The target was a polymerase nucleotidyl transferase domain-containing protein.

Target sequence: MRIFDLIVILTLESKDKILNQIRTSVLEILPGSEIILFGSRARNDADDSSDYDLLIILNSSLHSAERLKFQALIRKKLAVQNILADIIVQSRSDIELKKNLPGHIVRSALKEGVSV

Starting minibinder: SERRRFLRIVRRIERKFRRRIRRFRRERGEEGEEDERLERRVRRILGRQLARIVRAFQNGELSLIDAIVAAQLVIDRAFEEIESRPGGQRAFLN

All structures and binding effects here were predicted by computer, not measured.

The first step combined Arg12Val, Arg20Tyr and Glu27His in the binder's first helix. Arg12 and Glu27 had formed salt bridges with target Asp51 and Arg107, while Arg20 lay against target Ile105. If the binder took on these mutations, its engagement was predicted to be severely impaired. No reliable bound arrangement emerged, perhaps because both charge pairs were removed at once.

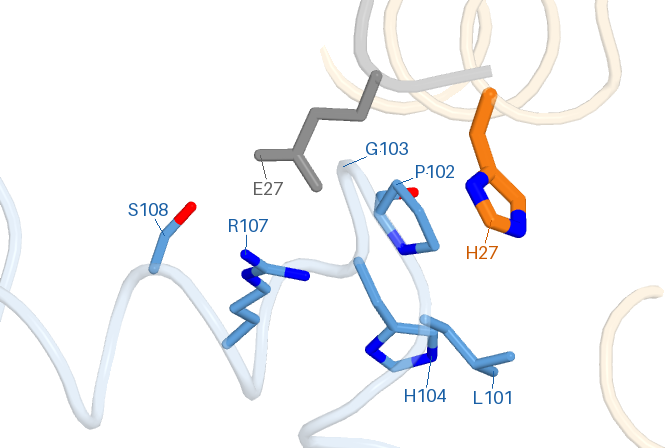
Glu27His near target Gly103 and Arg107, with the old side chain gray, the new one orange and target residues blue. The close-ups each come from a single predicted structure, whose polar contacts are dashed; a bond that most other predictions lack is treated as absent in the text.

Next came Arg28Ile, Asp76Glu and Glu80Arg. Arg28 had touched target Pro102; in the third helix, Asp76 and Glu80 had paired with target Arg75 and Arg67. In a word, the prediction was worse, and by a wide margin. The binder could not be placed with confidence. An arginine facing target Arg67 plausibly turned attraction into repulsion.

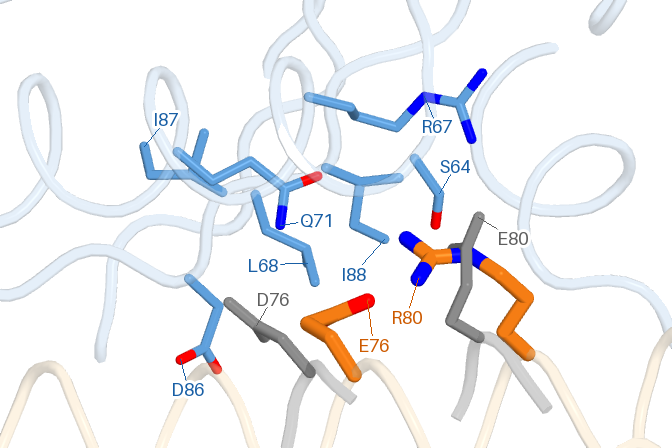
Asp76Glu and Glu80Arg near target Arg67, Leu68 and Gln71.

Arg28Tyr and Arg77Gln changed the contact with target Pro102 and a third-helix residue that grazed target Leu68. When evaluated, the pair hurt predicted binding. Tyr28 and Gln77 kept those same contacts, so the interface offered no clear explanation.

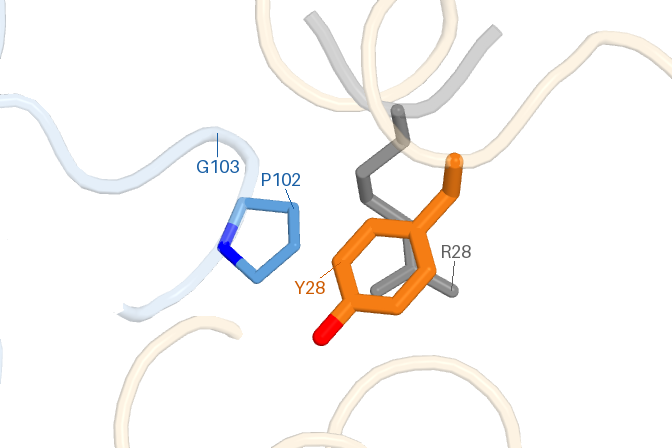
Arg28Tyr beside target Pro102 and Gly103.

The fourth step made Ile9Thr, Arg23Ile and Leu73Phe. Ile9 had rested on target Leu84, Arg23 had hydrogen-bonded to target Ser108, and Leu73 had brushed target Leu68 and Arg75. The modelled grip loosened. Phe73 settled against Leu68, but binder positions 9 and 23 lost their partners, as did Arg28, which probably outweighed the added packing.

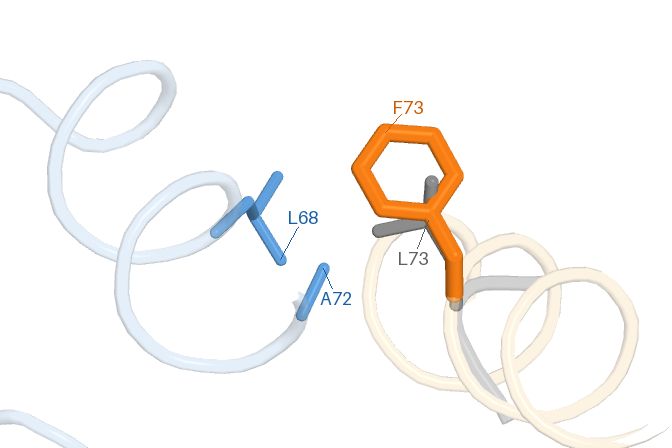
Leu73Phe near target Leu68 and Ala72.

Arg12Gln, Asp76Leu and Glu80Lys replaced the salt-bridge partners of target Asp51, Arg75 and Arg67. With these mutations, engagement was expected to be badly impaired. No dependable complex was found. Losing both acids and adding a lysine likely suited the target's arginines poorly.

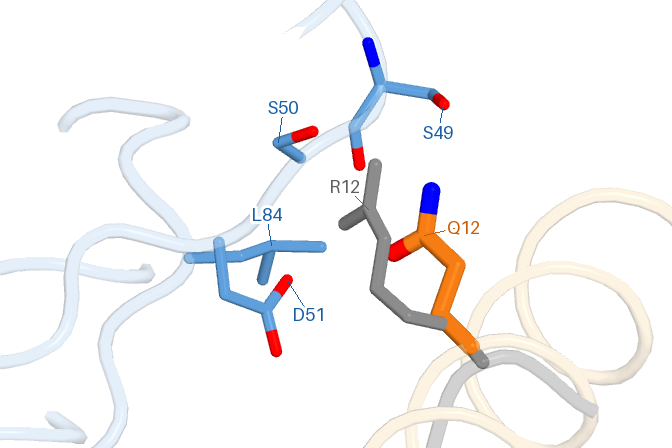
Arg12Gln, overlaid on the parent's pose, near target Ser49, Asp51 and Leu84.

Arg20Tyr, Phe24Asn and Leu73Ala followed. Arg20 and Phe24 had leaned on target Ile105 and Gly103, while Leu73 made only glancing contact. The computed verdict, in short, was much worse. The binder's position became uncertain; shrinking two hydrophobic side chains or losing Arg20 could have been responsible.

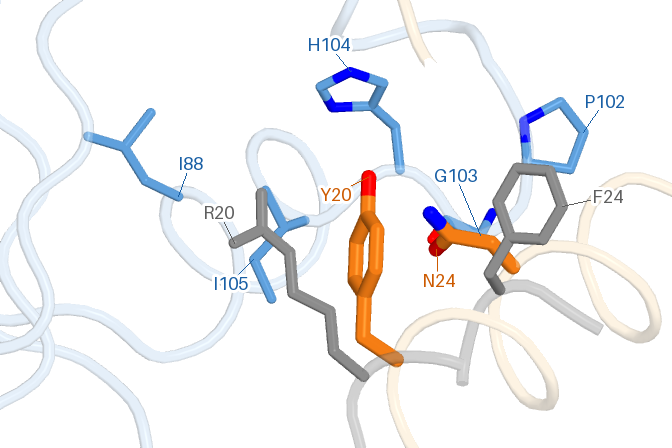
Phe24Asn and Arg20Tyr near target Gly103, His104 and Ile105.

The seventh step made Ile68Glu, Asp76Asn and Glu80Gln in the third helix. Ile68 had skimmed target Leu84, and the acids had paired with target Arg75 and Arg67. On evaluation, this set greatly hurt predicted binding. No trustworthy pose remained. Amides can hydrogen-bond but carry no charge, so the salt bridges may have mattered, though a glutamate beside Leu84 was another possible cost.

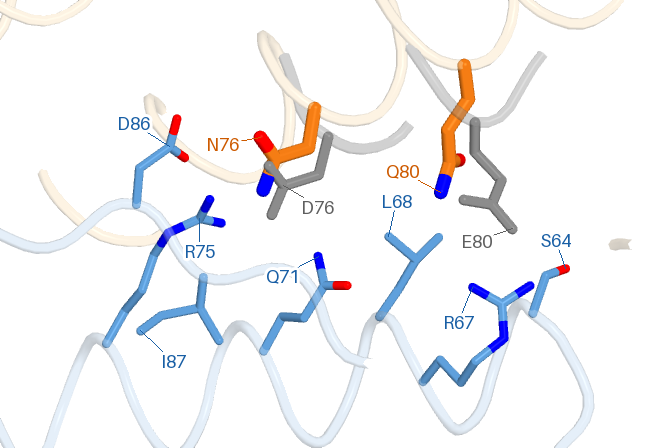
Asp76Asn and Glu80Gln, overlaid on the parent's pose, near target Arg67, Gln71 and Arg75.

Arg12Gln was then paired with Phe24Tyr. Arg12 had engaged target Ser49, Asp51 and Leu84, and Phe24 had covered target Gly103. The predicted grip neither tightened nor loosened appreciably, and the parent sequence was retained. Gln12 only grazed Ser49, while Tyr24 kept a ring on Gly103. The salt bridge from Arg12 therefore seemed dispensable.

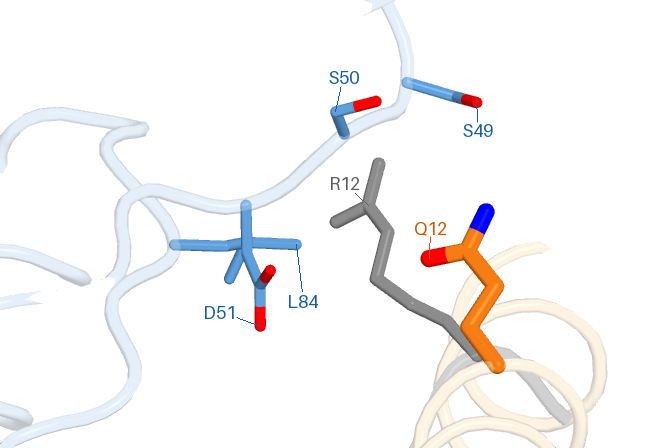
Arg12Gln near target Ser49, Asp51 and Leu84.

The ninth step combined Arg20Met and Asp76Glu. Arg20 had touched target Ile105, and Asp76 had met target Leu68, Gln71 and Arg75. A binder carrying both was predicted to engage far less well. It found no convincing placement. Glutamate keeps the charge but adds a carbon, so length may have mattered at position 76, unless losing Arg20 was the cause.

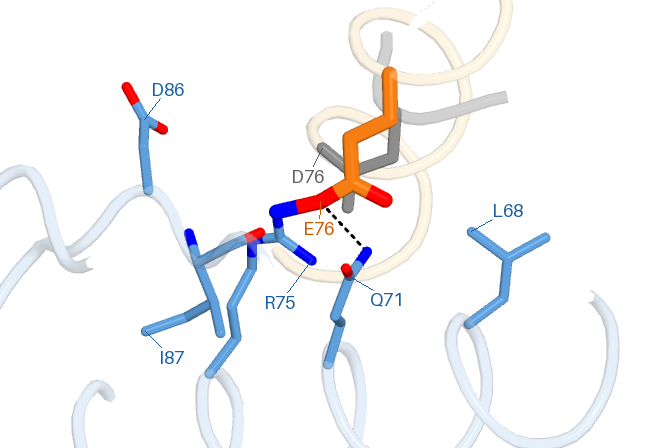
Asp76Glu near target Gln71, Arg75 and Asp86.

Ser1Asn and Glu2Asp altered the binder's amino terminus, and Leu46Val its second helix. None of the old residues had steadily touched the target. In a word, the prediction was better, and this became the parent sequence. The new residues made no lasting target contacts either, leaving the gain unexplained.

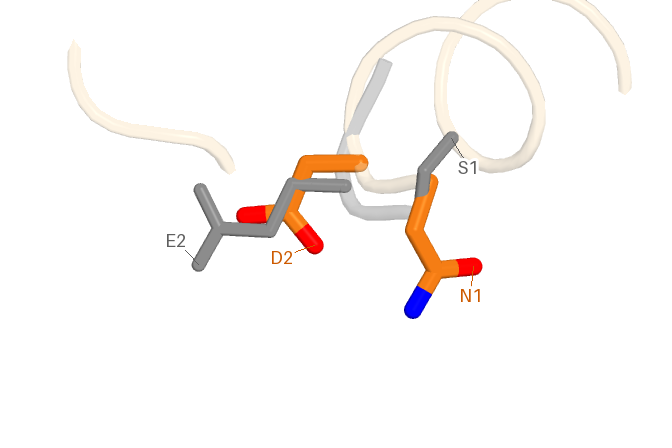
Ser1Asn and Glu2Asp, with no target residue close enough to draw.

Glu27Trp and Leu73Trp came next. Glu27 had contacted target Gly103 and paired with target Arg107, while Leu73 brushed target Leu68 and Arg75. The mutations hurt computed binding severely. Trp27 lay on target Pro102 and Gly103, but binder Arg20, Phe24 and Arg28 lost contacts with that stretch, and Trp73 made only slight contact. The bulky rings may have displaced their neighbors.

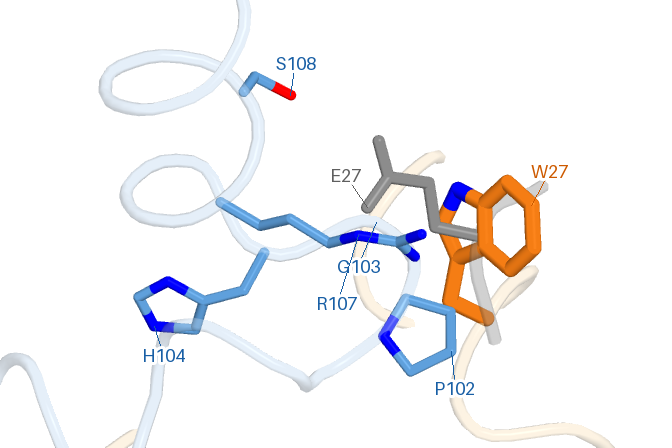
Glu27Trp near target Pro102, Gly103 and Arg107.

The twelfth step made Arg12Glu and Arg20Trp. Arg12 had bonded to target Asp51 and the Ser49 backbone, and Arg20 had rested on target Ile105. The modelled grip loosened sharply. Neither new residue held a contact. Since neutral glutamine had been tolerated at position 12, repulsion from Asp51 or the change at position 20 seemed likelier causes than the missing salt bridge.

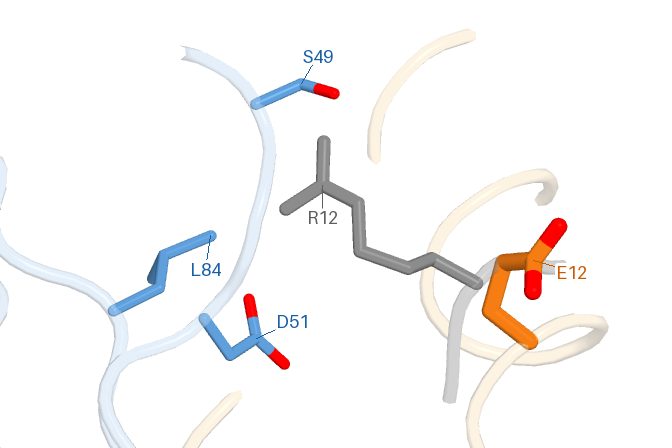
Arg12Glu near target Ser49, Asp51 and Leu84.

Arg25Met was tried with Gln72Tyr. Arg25 had no steady partner, whereas Gln72, in the third helix, had lain against target Arg75 and hydrogen-bonded to the backbone of target Ala85. With both mutations, engagement was predicted to be enhanced, and they were carried forward. Tyr72 hydrogen-bonded to target Asp51 and pressed against target Arg75, Ala85 and Asp86. Its broad ring and polar tip probably outweighed the loss of salt bridges from binder Arg12 and Glu27, although it was never tested without Met25.

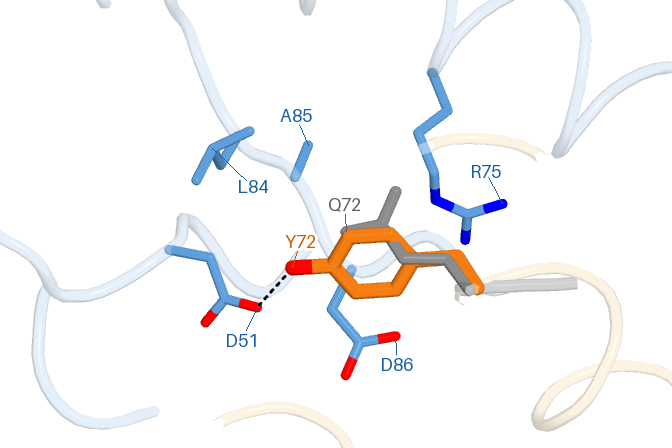
Gln72Tyr among target Asp51, Arg75, Ala85 and Asp86.

The next step combined Ile21Leu, Leu73Phe and Ile75Val. Only Leu73 had been touching the target, at Leu68. The computed verdict was better, giving a new parent sequence. Phe73 kept that contact, and binder Arg77 replaced Asp76 against Leu68, while binder Arg23 reached target Gly103. Leu21 and Val75 stayed off the interface. The ring may have suited the hydrophobic Leu68, or the other mutations may have adjusted the helices; Phe73 had not rescued the fourth step.

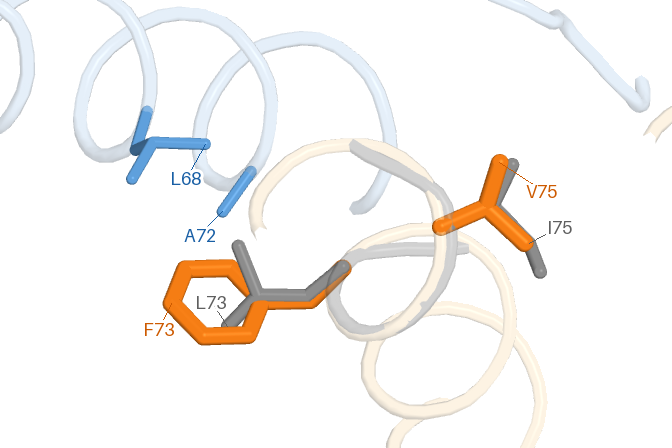
Leu73Phe and Ile75Val with target Leu68 and Ala72.

Asp76Pro and Glu83Ile replaced two third-helix acids. Asp76 had bonded to target Gln71 and Arg75, and Glu83 to target Lys98 and His104. When evaluated, the pair greatly hurt predicted binding. Neither replacement kept a steady contact. Besides the loss of polar bonds, proline may have distorted the helix.

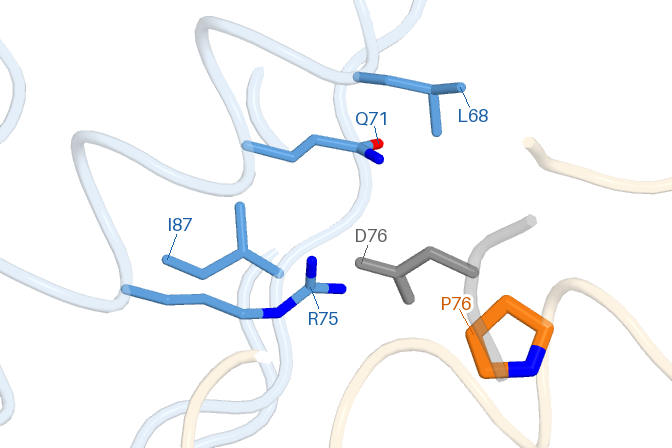
Asp76Pro near target Leu68, Gln71 and Arg75.

Glu27Ser, Ile68Gly and Tyr72Met followed. Glu27 had touched target Pro102 and Gly103, Ile68 had covered target Leu84, and Tyr72 had spanned target Asp51, Arg75, Ala85 and Asp86. The predicted grip became far looser. Met72 retained only Arg75, Ser27 hardly reached its partners, and Leu84 lost contact with binder positions 68 and 9. The smaller side chains probably left too little surface in contact.

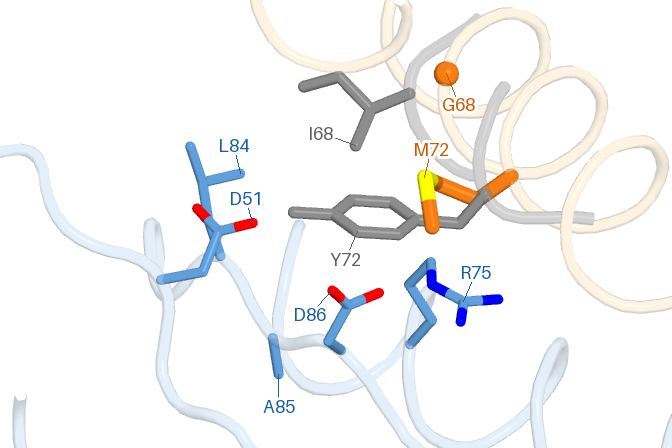
Tyr72Met and Ile68Gly near target Asp51, Arg75 and Leu84.

Another step made Glu27Leu, Arg77Tyr and Glu83Arg. Glu27 had met the target's Pro102 loop, Arg77 its Leu68, and Glu83 its Lys98 and His104. If the binder adopted these, engagement was expected to be impaired. Leu27 lay on target Gly103 and His104, and Tyr77 only skimmed Leu68. Arg83 paired with target Asp94 but sat near target Arg67 and Lys98, where repulsion may have outweighed that gain.

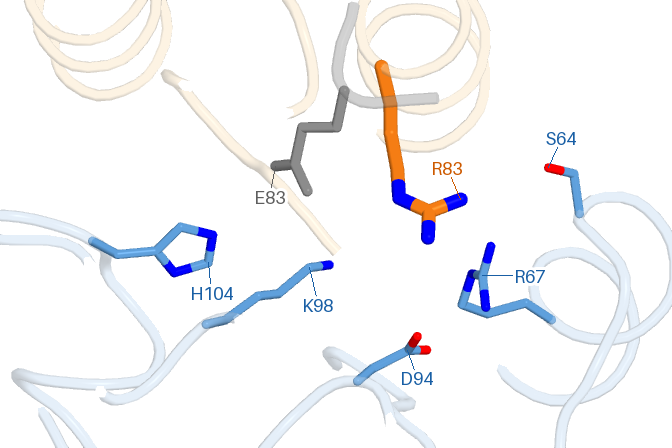
Glu83Arg near target Arg67, Asp94 and Lys98.

Arg20Ile, Phe24Thr and Asp66Tyr were made together. Arg20 had touched target Ile105, Phe24 had grazed target Gly103 and His104, and Asp66 had formed a salt bridge with target Lys76. In a word, the prediction was worse. Ile20 and Thr24 held no contacts, while Tyr66 packed against and hydrogen-bonded to Lys76 without pairing its charge. New contacts from binder Arg90 and Phe92 apparently did not compensate.

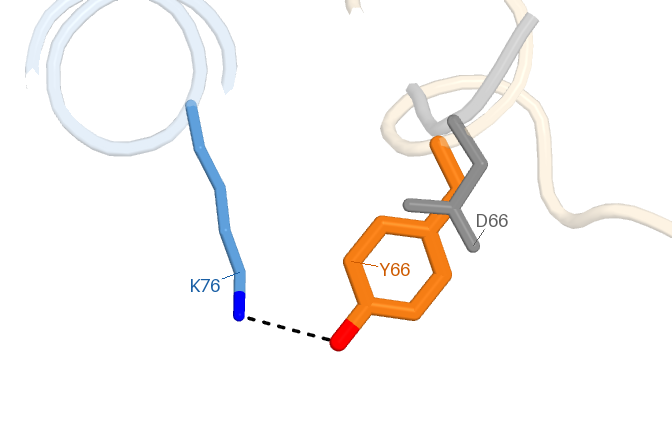
Asp66Tyr beside target Lys76.

The best design came from the fourteenth step and was predicted to bind far better than the start. It carried Ser1Asn, Glu2Asp, Ile21Leu, Arg25Met, Leu46Val, Gln72Tyr, Leu73Phe and Ile75Val.

Final sequence: NDRRRFLRIVRRIERKFRRRLRRFMRERGEEGEEDERLERRVRRIVGRQLARIVRAFQNGELSLIDAIVAAYFVVDRAFEEIESRPGGQRAFLN

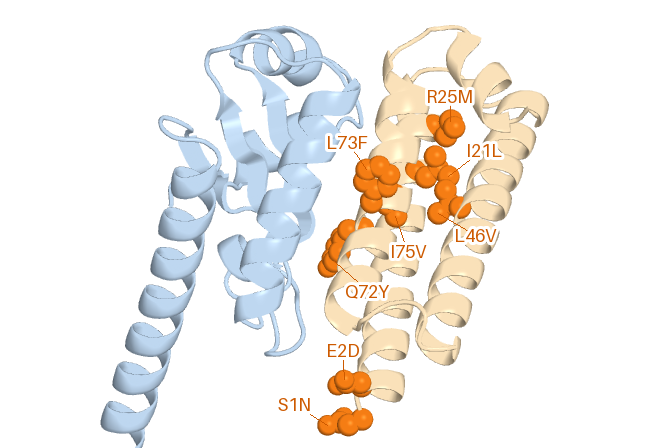
The final complex, with the target pale blue, the binder pale orange and side chains that differ from the start as orange spheres.

The predictions favored a third helix whose acids, Asp66, Asp76, Glu80 and Glu83, faced target Lys76, Arg75, Arg67 and Lys98, respectively. Among them, the favored design placed a hydrogen-bonding aromatic, Tyr72, within reach of target Asp51. Hydrophobic side chains supplied the packing: Phe73 on target Leu68, Ile65 and Val69 along the target helix from Ala72 to Val80, and Ile68 with first-helix Ile9 on target Leu84. Also in the first helix, Lys16 met target Asp51, Asp53 and Asp86, while the long Arg20 and Arg23 reached target Ile105 and Ser108.

The predictions disfavored every variant that replaced binder Asp76 or Arg20, along with those carrying positive charge at 80 or 83, an acid at 12, tryptophans at 27 and 73, or glycine at 68 with methionine at 72. Because mutations always came in groups, these preferences remained inferences about the individual positions.